Mutating an antibody Fv against an ELMO domain-containing protein

The target is an ELMO domain-containing protein from Strongyloidea, possibly just one domain of it: MAVVGINITSILVTRLRNGELLESAINVGGYLNAMNKLHRASILEFCKQWKEEKCTVKDCQHVLNRITSLLRHSQQTLLNSS

The site is mostly helical, mixing charged residues such as E53, K58, D59 and R66 with hydrophobic V63, I67 and L70.

The starting Fv is: VH: QVQLQQSGPELEKPGASVKISCKASGYTDEEDATNWVKQSHGKSLEWIGLIVPVYDYISYNQKFRGKATLTVDKSSSTAYMDLLSLTSEDSAVYFCARNNYFRSSFEYWGSGTPVTVSS VL: DIELTQSPAIMSASPGEKVTMTCSASSSDSYMHWYQQKSGTSPKRWIYDDTTLESGVPGRFSGSGSGNSYSLTISSVEAEDDATYYCQQDDDELYTFGSGTKVEIK

A model of the two together, with the target as the first chain:
């Protein structure tokens, strides 16, 4: 779990540097708040999918890659589902 | 069990467009993706792209960007693929296939939609 | 335009024979999946997550391998096994299929 959390933080920092969190920051009231909510939503989604799909260690990077795709392309849906 | 019912065979002229459908029935997960796969005669299967309605997410194989457009009607559980600017190389059977977006194999397959582009 | 290499492309077998086909992986960290396709029909998921048989698949089928090479084995073929078998991987949301192995039962 710590490795997953670090990877998600890295993704969010990269998106912040690229100016790609603006809409989420407006919607939730600030960049720090947006990063924290997206981080929480991403961790919850990872844990949900890990449990529901009965994942093993071999699945970890695959599930993380899918969460990364959602963070890049579907931020508002992630924020609304959390 | 999920069943995927695809629209029937299409015969089109070069330069035309075609829209094929894939209607899901039975129980489905909210994270299900609808994938589209091309099978040309005498060739293997090629993944075209996927759509995940719950995340409003679409992903394309780069080879098919500009050729295929994926959409979904959530109310009818029907996915669509538009093939644009048809050529004879687009003649194939097109399958829809479903998986949970977080899984890497295709659990359910449609019956296939043959598309023939006349020369 | 990546296609997994399967071997052999075509094989013949008599009922009761053991057959093995191979698939070269595009990614050593991804699961290998296998599909059976009979002429004129849709593919069916047959073996997934390297070794798991789909519900209803006979126990004579098995999957094995790791890293760069994976195999599908039929311990004692039967007439109903006449089909083409495709392997498949998911490499970071790029799904690639094998070239196929056509099994013909005499």
């Amino acid at each position: 779990m710590a490795v997953v959390g670090i990877n998600i933080t890295s993704i969010l920092v990269t998106r912040l540097r690229n100016g790609e969190l603006l809409e989420s920051a407006i919607n939730v009231g600030g960049y720090l708040n947006a990063m924290n909510k997206l981080h929480r939503a991403s961790i919850l989604e990872f844990c949900k999918q890990w449990k529901e799909e009965k994942c093993t260690v071999k699945d970890c990077q695959h599930v993380l890659n899918r969460i990364t795709s959602l963070l890049r392309h579907s931020q508002q849906t992630l924020l609304n589902s959390s | 069990q999920v069943q995927l019912q695809q629209s029937g065979p299409e015969l089109e002229k070069p330069g035309a467009s075609v829209k094929i459908s894939c209607k899901a029935s039975g129980y489905t997960d909210e994270e299900d993706a609808t994938n589209w796969v091309k099978q040309s005669h005498g060739k293997s299967l090629e993944w075209i792209g996927l759509i995940v309605p719950v995340y409003d997410y679409i992903s394309y194989n780069q080879k098919f960007r500009g050729k295929a457009t994926l959409t979904v009607d959530k109310s009818s559980s029907t996915a669509y693929m538009d093939l644009l600017s048809l050529t004879s190389e687009d003649s194939a059977v097109y399958f829809c296939a479903r998986n949970n977006y977080f899984r890497s194999s295709f659990e359910y397959w449609g019956s296939g939609t043959p598309v023939t582009v006349s020369s | 335009d990546i296609e997994l290499t399967q071997s052999p492309a075509i094989m013949s077998a008599s009922p009761g024979e053991k057959v093995t086909m191979t698939c070269s992986a595009s990614s050593s960290d991804s699961y290998m999946h296998w599909y059976q396709q009979k002429s004129g029909t849709s593919p069916k998921r047959w073996i997934y997550d390297d070794t798991t048989l789909e519900s209803g698949v006979p126990g004579r089928f098995s999957g094995s391998g790791s890293g760069n090479s994976y195999s599908l084995t039929i311990s004692s073929v039967e007439a109903e096994d006449d089909a083409t078998y495709y392997c498949q991987q998911d490499d970071d949301e790029l799904y690639t299929f094998g070239s196929g192995t056509k099994v013909e039962i005499k």

Numbering is sequential along each chain. Mutated residues belong to the antibody, and their contact partners to the target. All structures and outcomes are computed, with no experiment behind them. Each step is compared with the reference, the best design so far.

1. In light-chain CDR-L1, S30 grazes K58, while Y31 contacts T56, K58 and D59. Do S30Y and Y31H together gain or lose affinity? Prediction: they gain it, and become the reference. Y30 lies against K58, D59 and H62, and both new rings hydrogen-bond to D59. The wider coverage probably outweighs a lost salt bridge between heavy-chain E30 and K48.

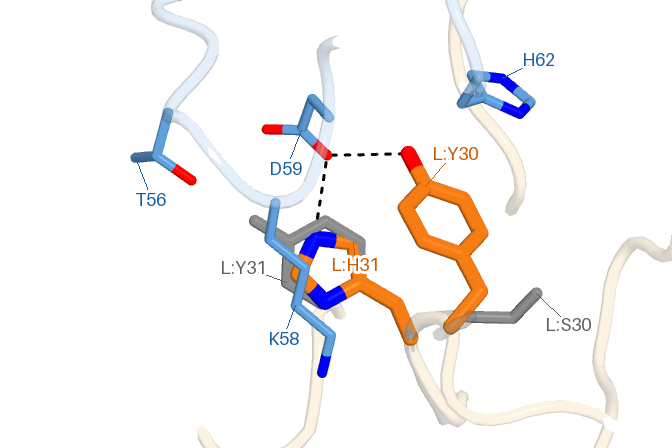
Light-chain S30Y and Y31H near T56, K58, D59 and H62, with old side chains gray, new ones orange and target residues blue. Throughout, dashed lines are the polar contacts of just the one model drawn; the description keeps to bonds found in a majority of the models.

2. Heavy-chain Y57 rests on H73, and heavy-chain S104 skims H62. True or false: Y57V with S104K would outperform the reference? Prediction: false, it would fall far short. No reliable pose emerges, so contacts cannot explain why.

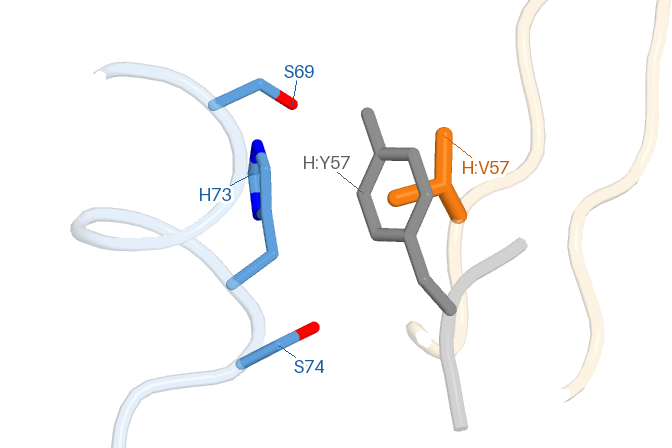
Heavy-chain Y57V near S69, H73 and S74.

3. Heavy-chain Y101 lies against R66 and L70, and light-chain H31 contacts K58 and D59. Should we expect Y101F with H31Y to improve the binder? Prediction: no, expect a decline. F101 keeps those contacts and Y31 regains T56, but light-chain Y30 loses K58 and D59. Adjacent tyrosines may compete for room.

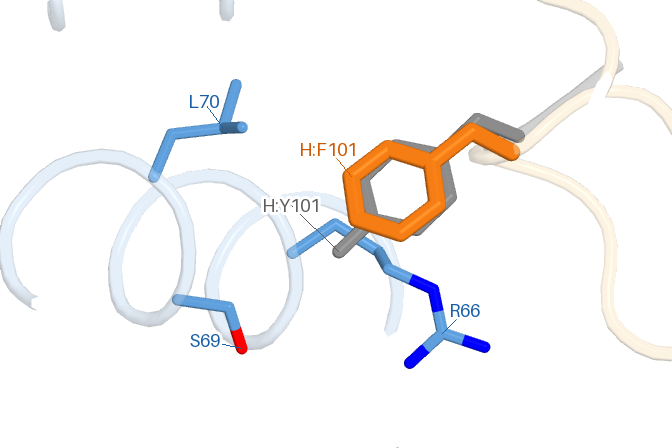
Heavy-chain Y101F near R66, S69 and L70.

4. Heavy-chain Y55 touches L70 and hydrogen-bonds to E45 and S74; light-chain D90 forms a salt bridge with R66. How do Y55H and D90S affect engagement? Prediction: probably weaker engagement. H55 misses E45, and neutral S90 offers R66 only a hydrogen bond. Either loss could matter.

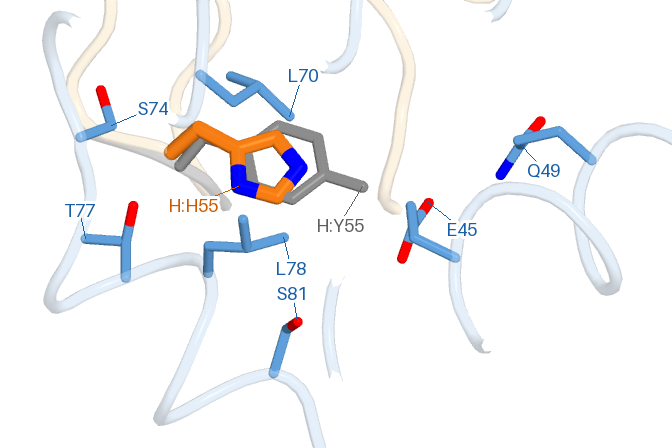
Heavy-chain Y55H near E45, L70 and S74.

5. Heavy-chain F102 nestles against Q49, R66 and I67, and heavy-chain S104 skims H62. Light-chain D92 touches N65, and light-chain Y95 hydrogen-bonds to R66. Would F102D, S104R, D92Q and Y95Q loosen the grip? Prediction: yes, greatly, leaving no credible pose. Putting a charge into the ring's partly hydrophobic seat is one plausible cause.

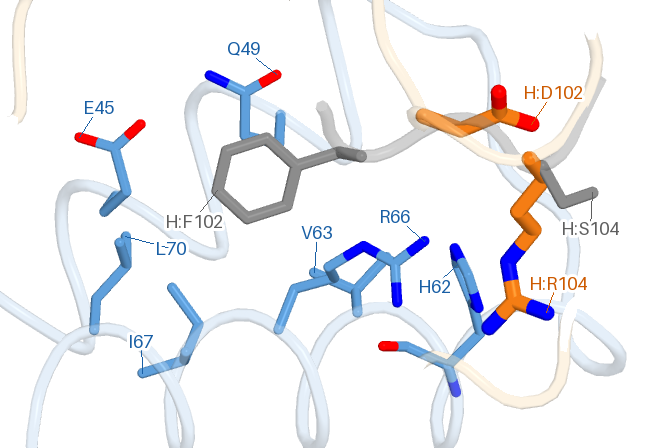
Heavy-chain F102D and S104R overlaid on the reference pose, near Q49, H62, R66 and I67.

6. On the heavy chain, D56 brushes S74 and T77, Y101 contacts R66 and L70, and R103 touches E53; light-chain Y95 bonds to R66. What happens with D56S, Y101R, R103I and Y95V? Prediction: binding drops sharply, with no dependable pose. Removing two tyrosines from around R66 may contribute.

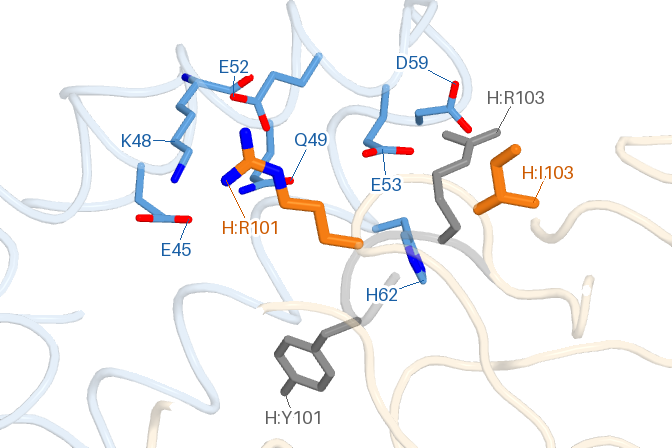
Heavy-chain Y101R and R103I overlaid on the reference pose, near Q49, E53 and D59.

7. Heavy-chain V54 grazes T77, and heavy-chain R103 touches E53. Light-chain Y30 covers K58, D59 and H62, while light-chain T51 has no steady partner. Do V54I, R103F, Y30H and T51S gain or lose affinity? Prediction: they lose heavily, and the pose is uncertain. Losing a positive charge near acidic E53 and D59 is a possible reason.

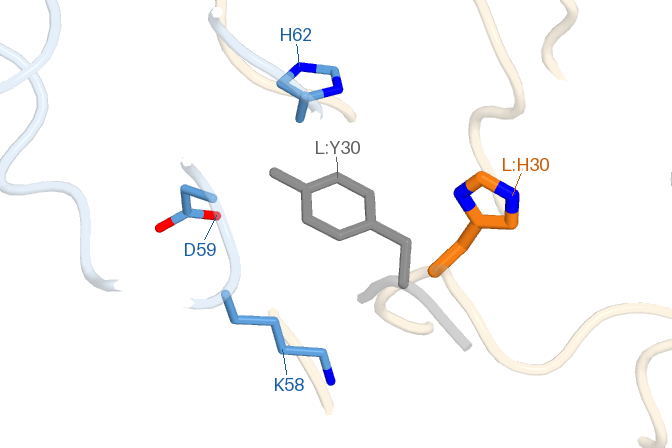
Light-chain Y30H overlaid on the reference pose, near K58, D59 and H62.

8. Heavy-chain D56 only brushes S74 and T77. True or false: D56K would outperform the reference? Prediction: false, they would tie, so the reference stays. K56 leans on T77 but finds no charged partner, which may be why reversing the charge matters little.

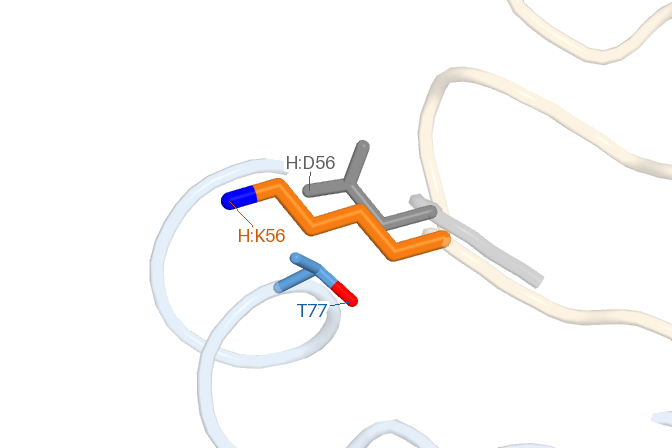
Heavy-chain D56K near T77.

9. Heavy-chain N100, in CDR-H3, hydrogen-bonds to E53. Should we expect N100H to improve the binder? Prediction: yes, and it becomes the reference. H100 rests against E53, heavy-chain R103 bonds to the E53 backbone, and heavy-chain F102 reaches L70. A compact polar ring seems to seat the loop better.

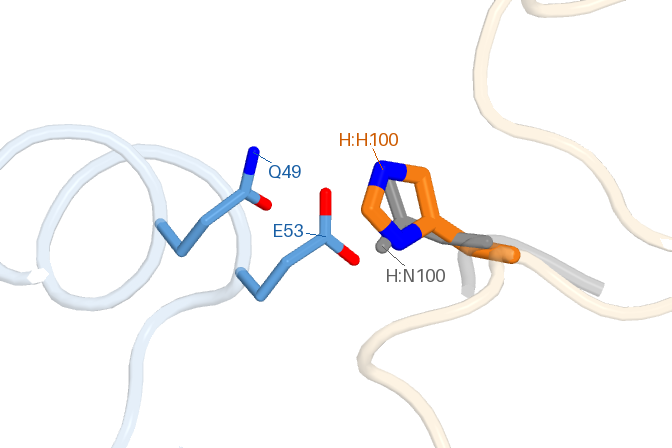
Heavy-chain N100H near Q49 and E53.

10. Heavy-chain H100 now rests against E53. How does H100Y affect engagement? Prediction: probably weaker engagement. Y100 trades E53 for packing and a hydrogen bond with Q49. Despite some new contacts, heavy-chain E31 loses its bond to Q49, Y55 loses E45 and F102 loses L70. The longer side chain probably displaces its neighbours.

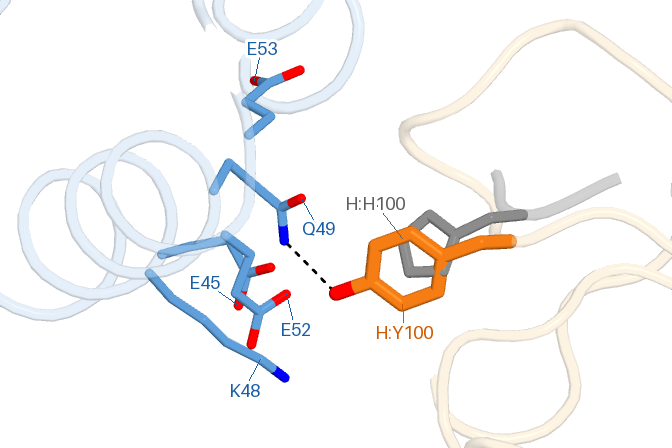
Heavy-chain H100Y near E45, Q49 and E53.

11. Heavy-chain Y55 hydrogen-bonds to E45, and light-chain D90 pairs with R66. Would Y55F with D90E loosen the grip? Prediction: yes, it would. E90 keeps the salt bridge, but F55 lacks the hydroxyl for E45, and light-chain Y30 loses K58 and D59. Either loss could be responsible.

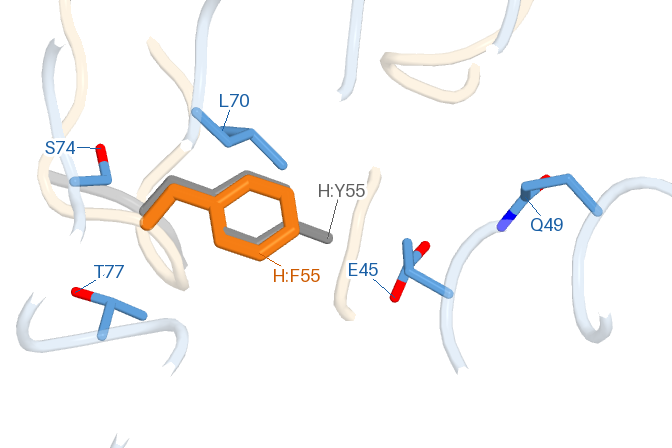
Heavy-chain Y55F near E45, L70, S74 and T77.

12. In the current reference, heavy-chain D56 has no steady partner. What happens with D56K here? Prediction: binding stays put, and so does the reference. K56 merely grazes S74, suggesting a peripheral position.

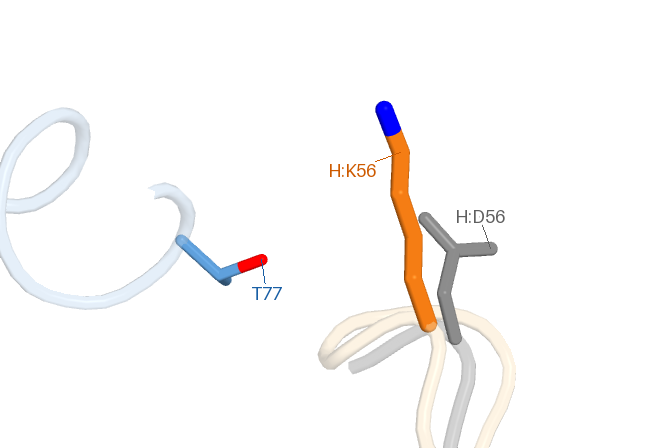
Heavy-chain D56K near T77.

13. Heavy-chain Y55 contacts E45, L70, S74 and T77, and heavy-chain F102 sits among Q49, V63, R66, I67 and L70. Light-chain D50 pairs with K58, and light-chain Y95 bonds to R66. Do Y55L, F102G, D50I and Y95R gain or lose affinity? Prediction: they lose a great deal, with no convincing pose. An emptied hydrophobic seat, a broken salt bridge and repulsion from R66 are all candidate causes.

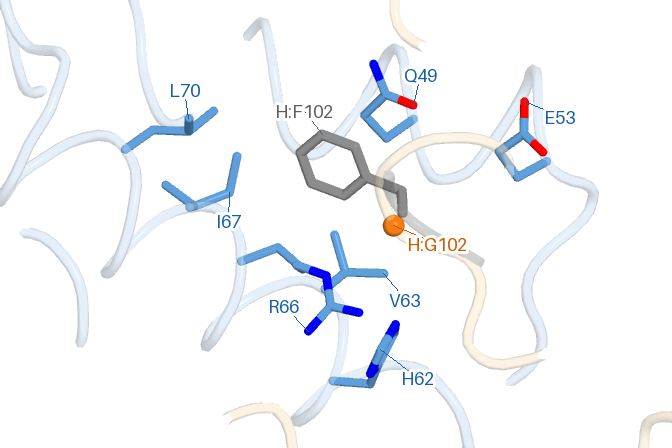
Heavy-chain F102G overlaid on the reference pose, near V63, R66, I67 and L70.

14. Light-chain D90, in CDR-L3, pairs with R66. True or false: D90E alone would outperform the reference? Prediction: false, they would tie, and it is not kept. E90 preserves the bridge and adds a hydrogen bond to H62. This points to Y55F, alone or in combination, as the cost in step 11.

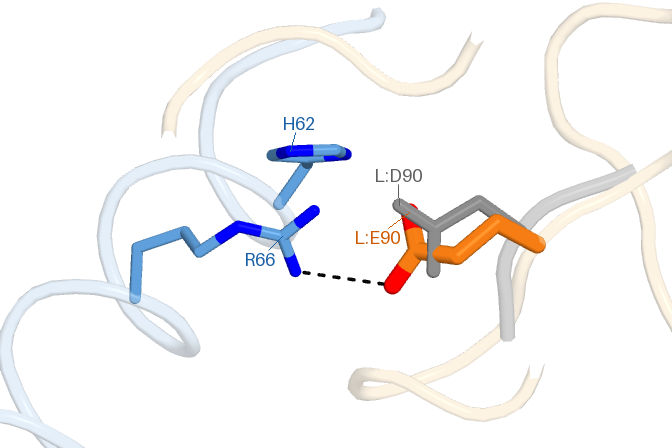
Light-chain D90E near H62 and R66.

15. In heavy-chain CDR-H2, Y55 contacts E45, L70, S74 and T77, D56 is unpartnered, and Y57 rests on H73; light-chain D90 pairs with R66. Should we expect Y55F, D56K, Y57V and D90E to improve the binder? Prediction: yes, and all four enter the reference. F55 keeps L70, it and K56 bond to S74 through backbone atoms, and V57 makes only glancing contacts. E90 engages H62 and R66. New hydrogen bonds link heavy-chain Y101 to S69 and light-chain Y30 to N65, though some packing is lost. The smaller valine may let the interface resettle, but no single mutation can be credited. Its tolerance here casts suspicion on S104K in step 2.

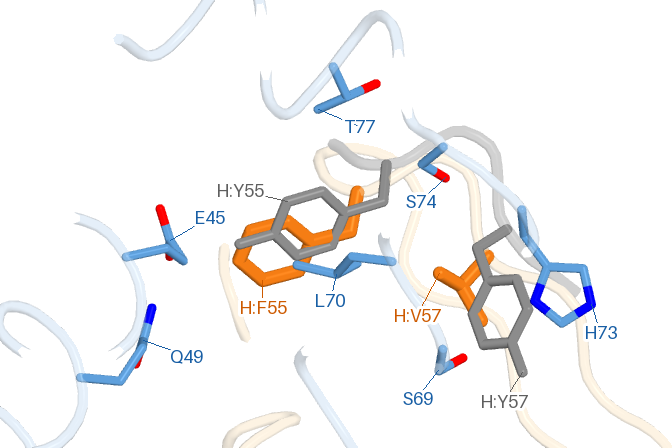
Heavy-chain Y55F and Y57V near S69, L70, H73 and S74.

16. Heavy-chain Y101 contacts R66 and S69, and heavy-chain S104 skims H62. Light-chain D50 pairs with K58, and light-chain D92 touches N65. How do Y101F, S104A, D50N and D92F affect engagement? Prediction: probably far weaker engagement, with no trustworthy pose. Removing two hydroxyls and two negative charges may cost too many polar interactions.

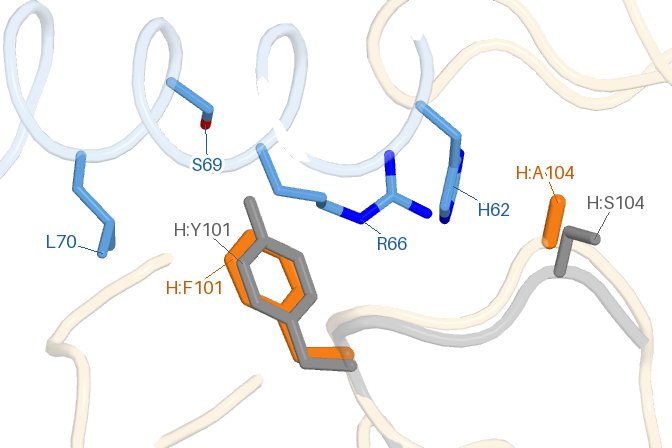
Heavy-chain Y101F and S104A overlaid on the reference pose, near H62, R66 and S69.

The best design comes from step 15 and is predicted to bind far better than the start, with moderate confidence in its interface: VH: QVQLQQSGPELEKPGASVKISCKASGYTDEEDATNWVKQSHGKSLEWIGLIVPVFKVISYNQKFRGKATLTVDKSSSTAYMDLLSLTSEDSAVYFCARNHYFRSSFEYWGSGTPVTVSS VL: DIELTQSPAIMSASPGEKVTMTCSASSSDYHMHWYQQKSGTSPKRWIYDDTTLESGVPGRFSGSGSGNSYSLTISSVEAEDDATYYCQQEDDELYTFGSGTKVEIK

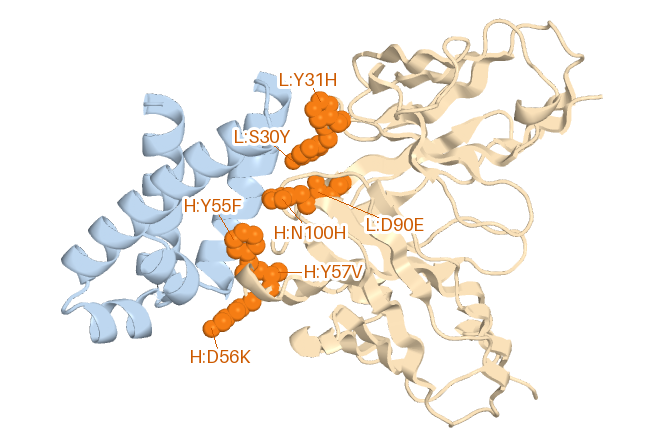
The final complex, with the target pale blue, the binder pale orange and side chains that differ from the start as orange spheres.

The predictions favor a heavy-chain core with histidine at 100 against E53, tyrosine at 101 by R66 and S69, phenylalanine at 102 against V63 and I67, and arginine at 103 by E53 and D59. On the light chain, they favor Y30 paired with H31, an acid at 50 for K58, and an acid at 90 plus Y95 for R66. Heavy-chain 56 accepts either charge, while F55 pays off only in the combination with K56, V57 and light-chain E90.

They disfavor tyrosine at heavy-chain 100 and probably adjacent tyrosines at light-chain 30 and 31. Every variant replacing heavy-chain F102, R103 or S104, or light-chain D50 or Y95, fares far worse in the modelling, though always with other mutations, so their individual importance remains an inference.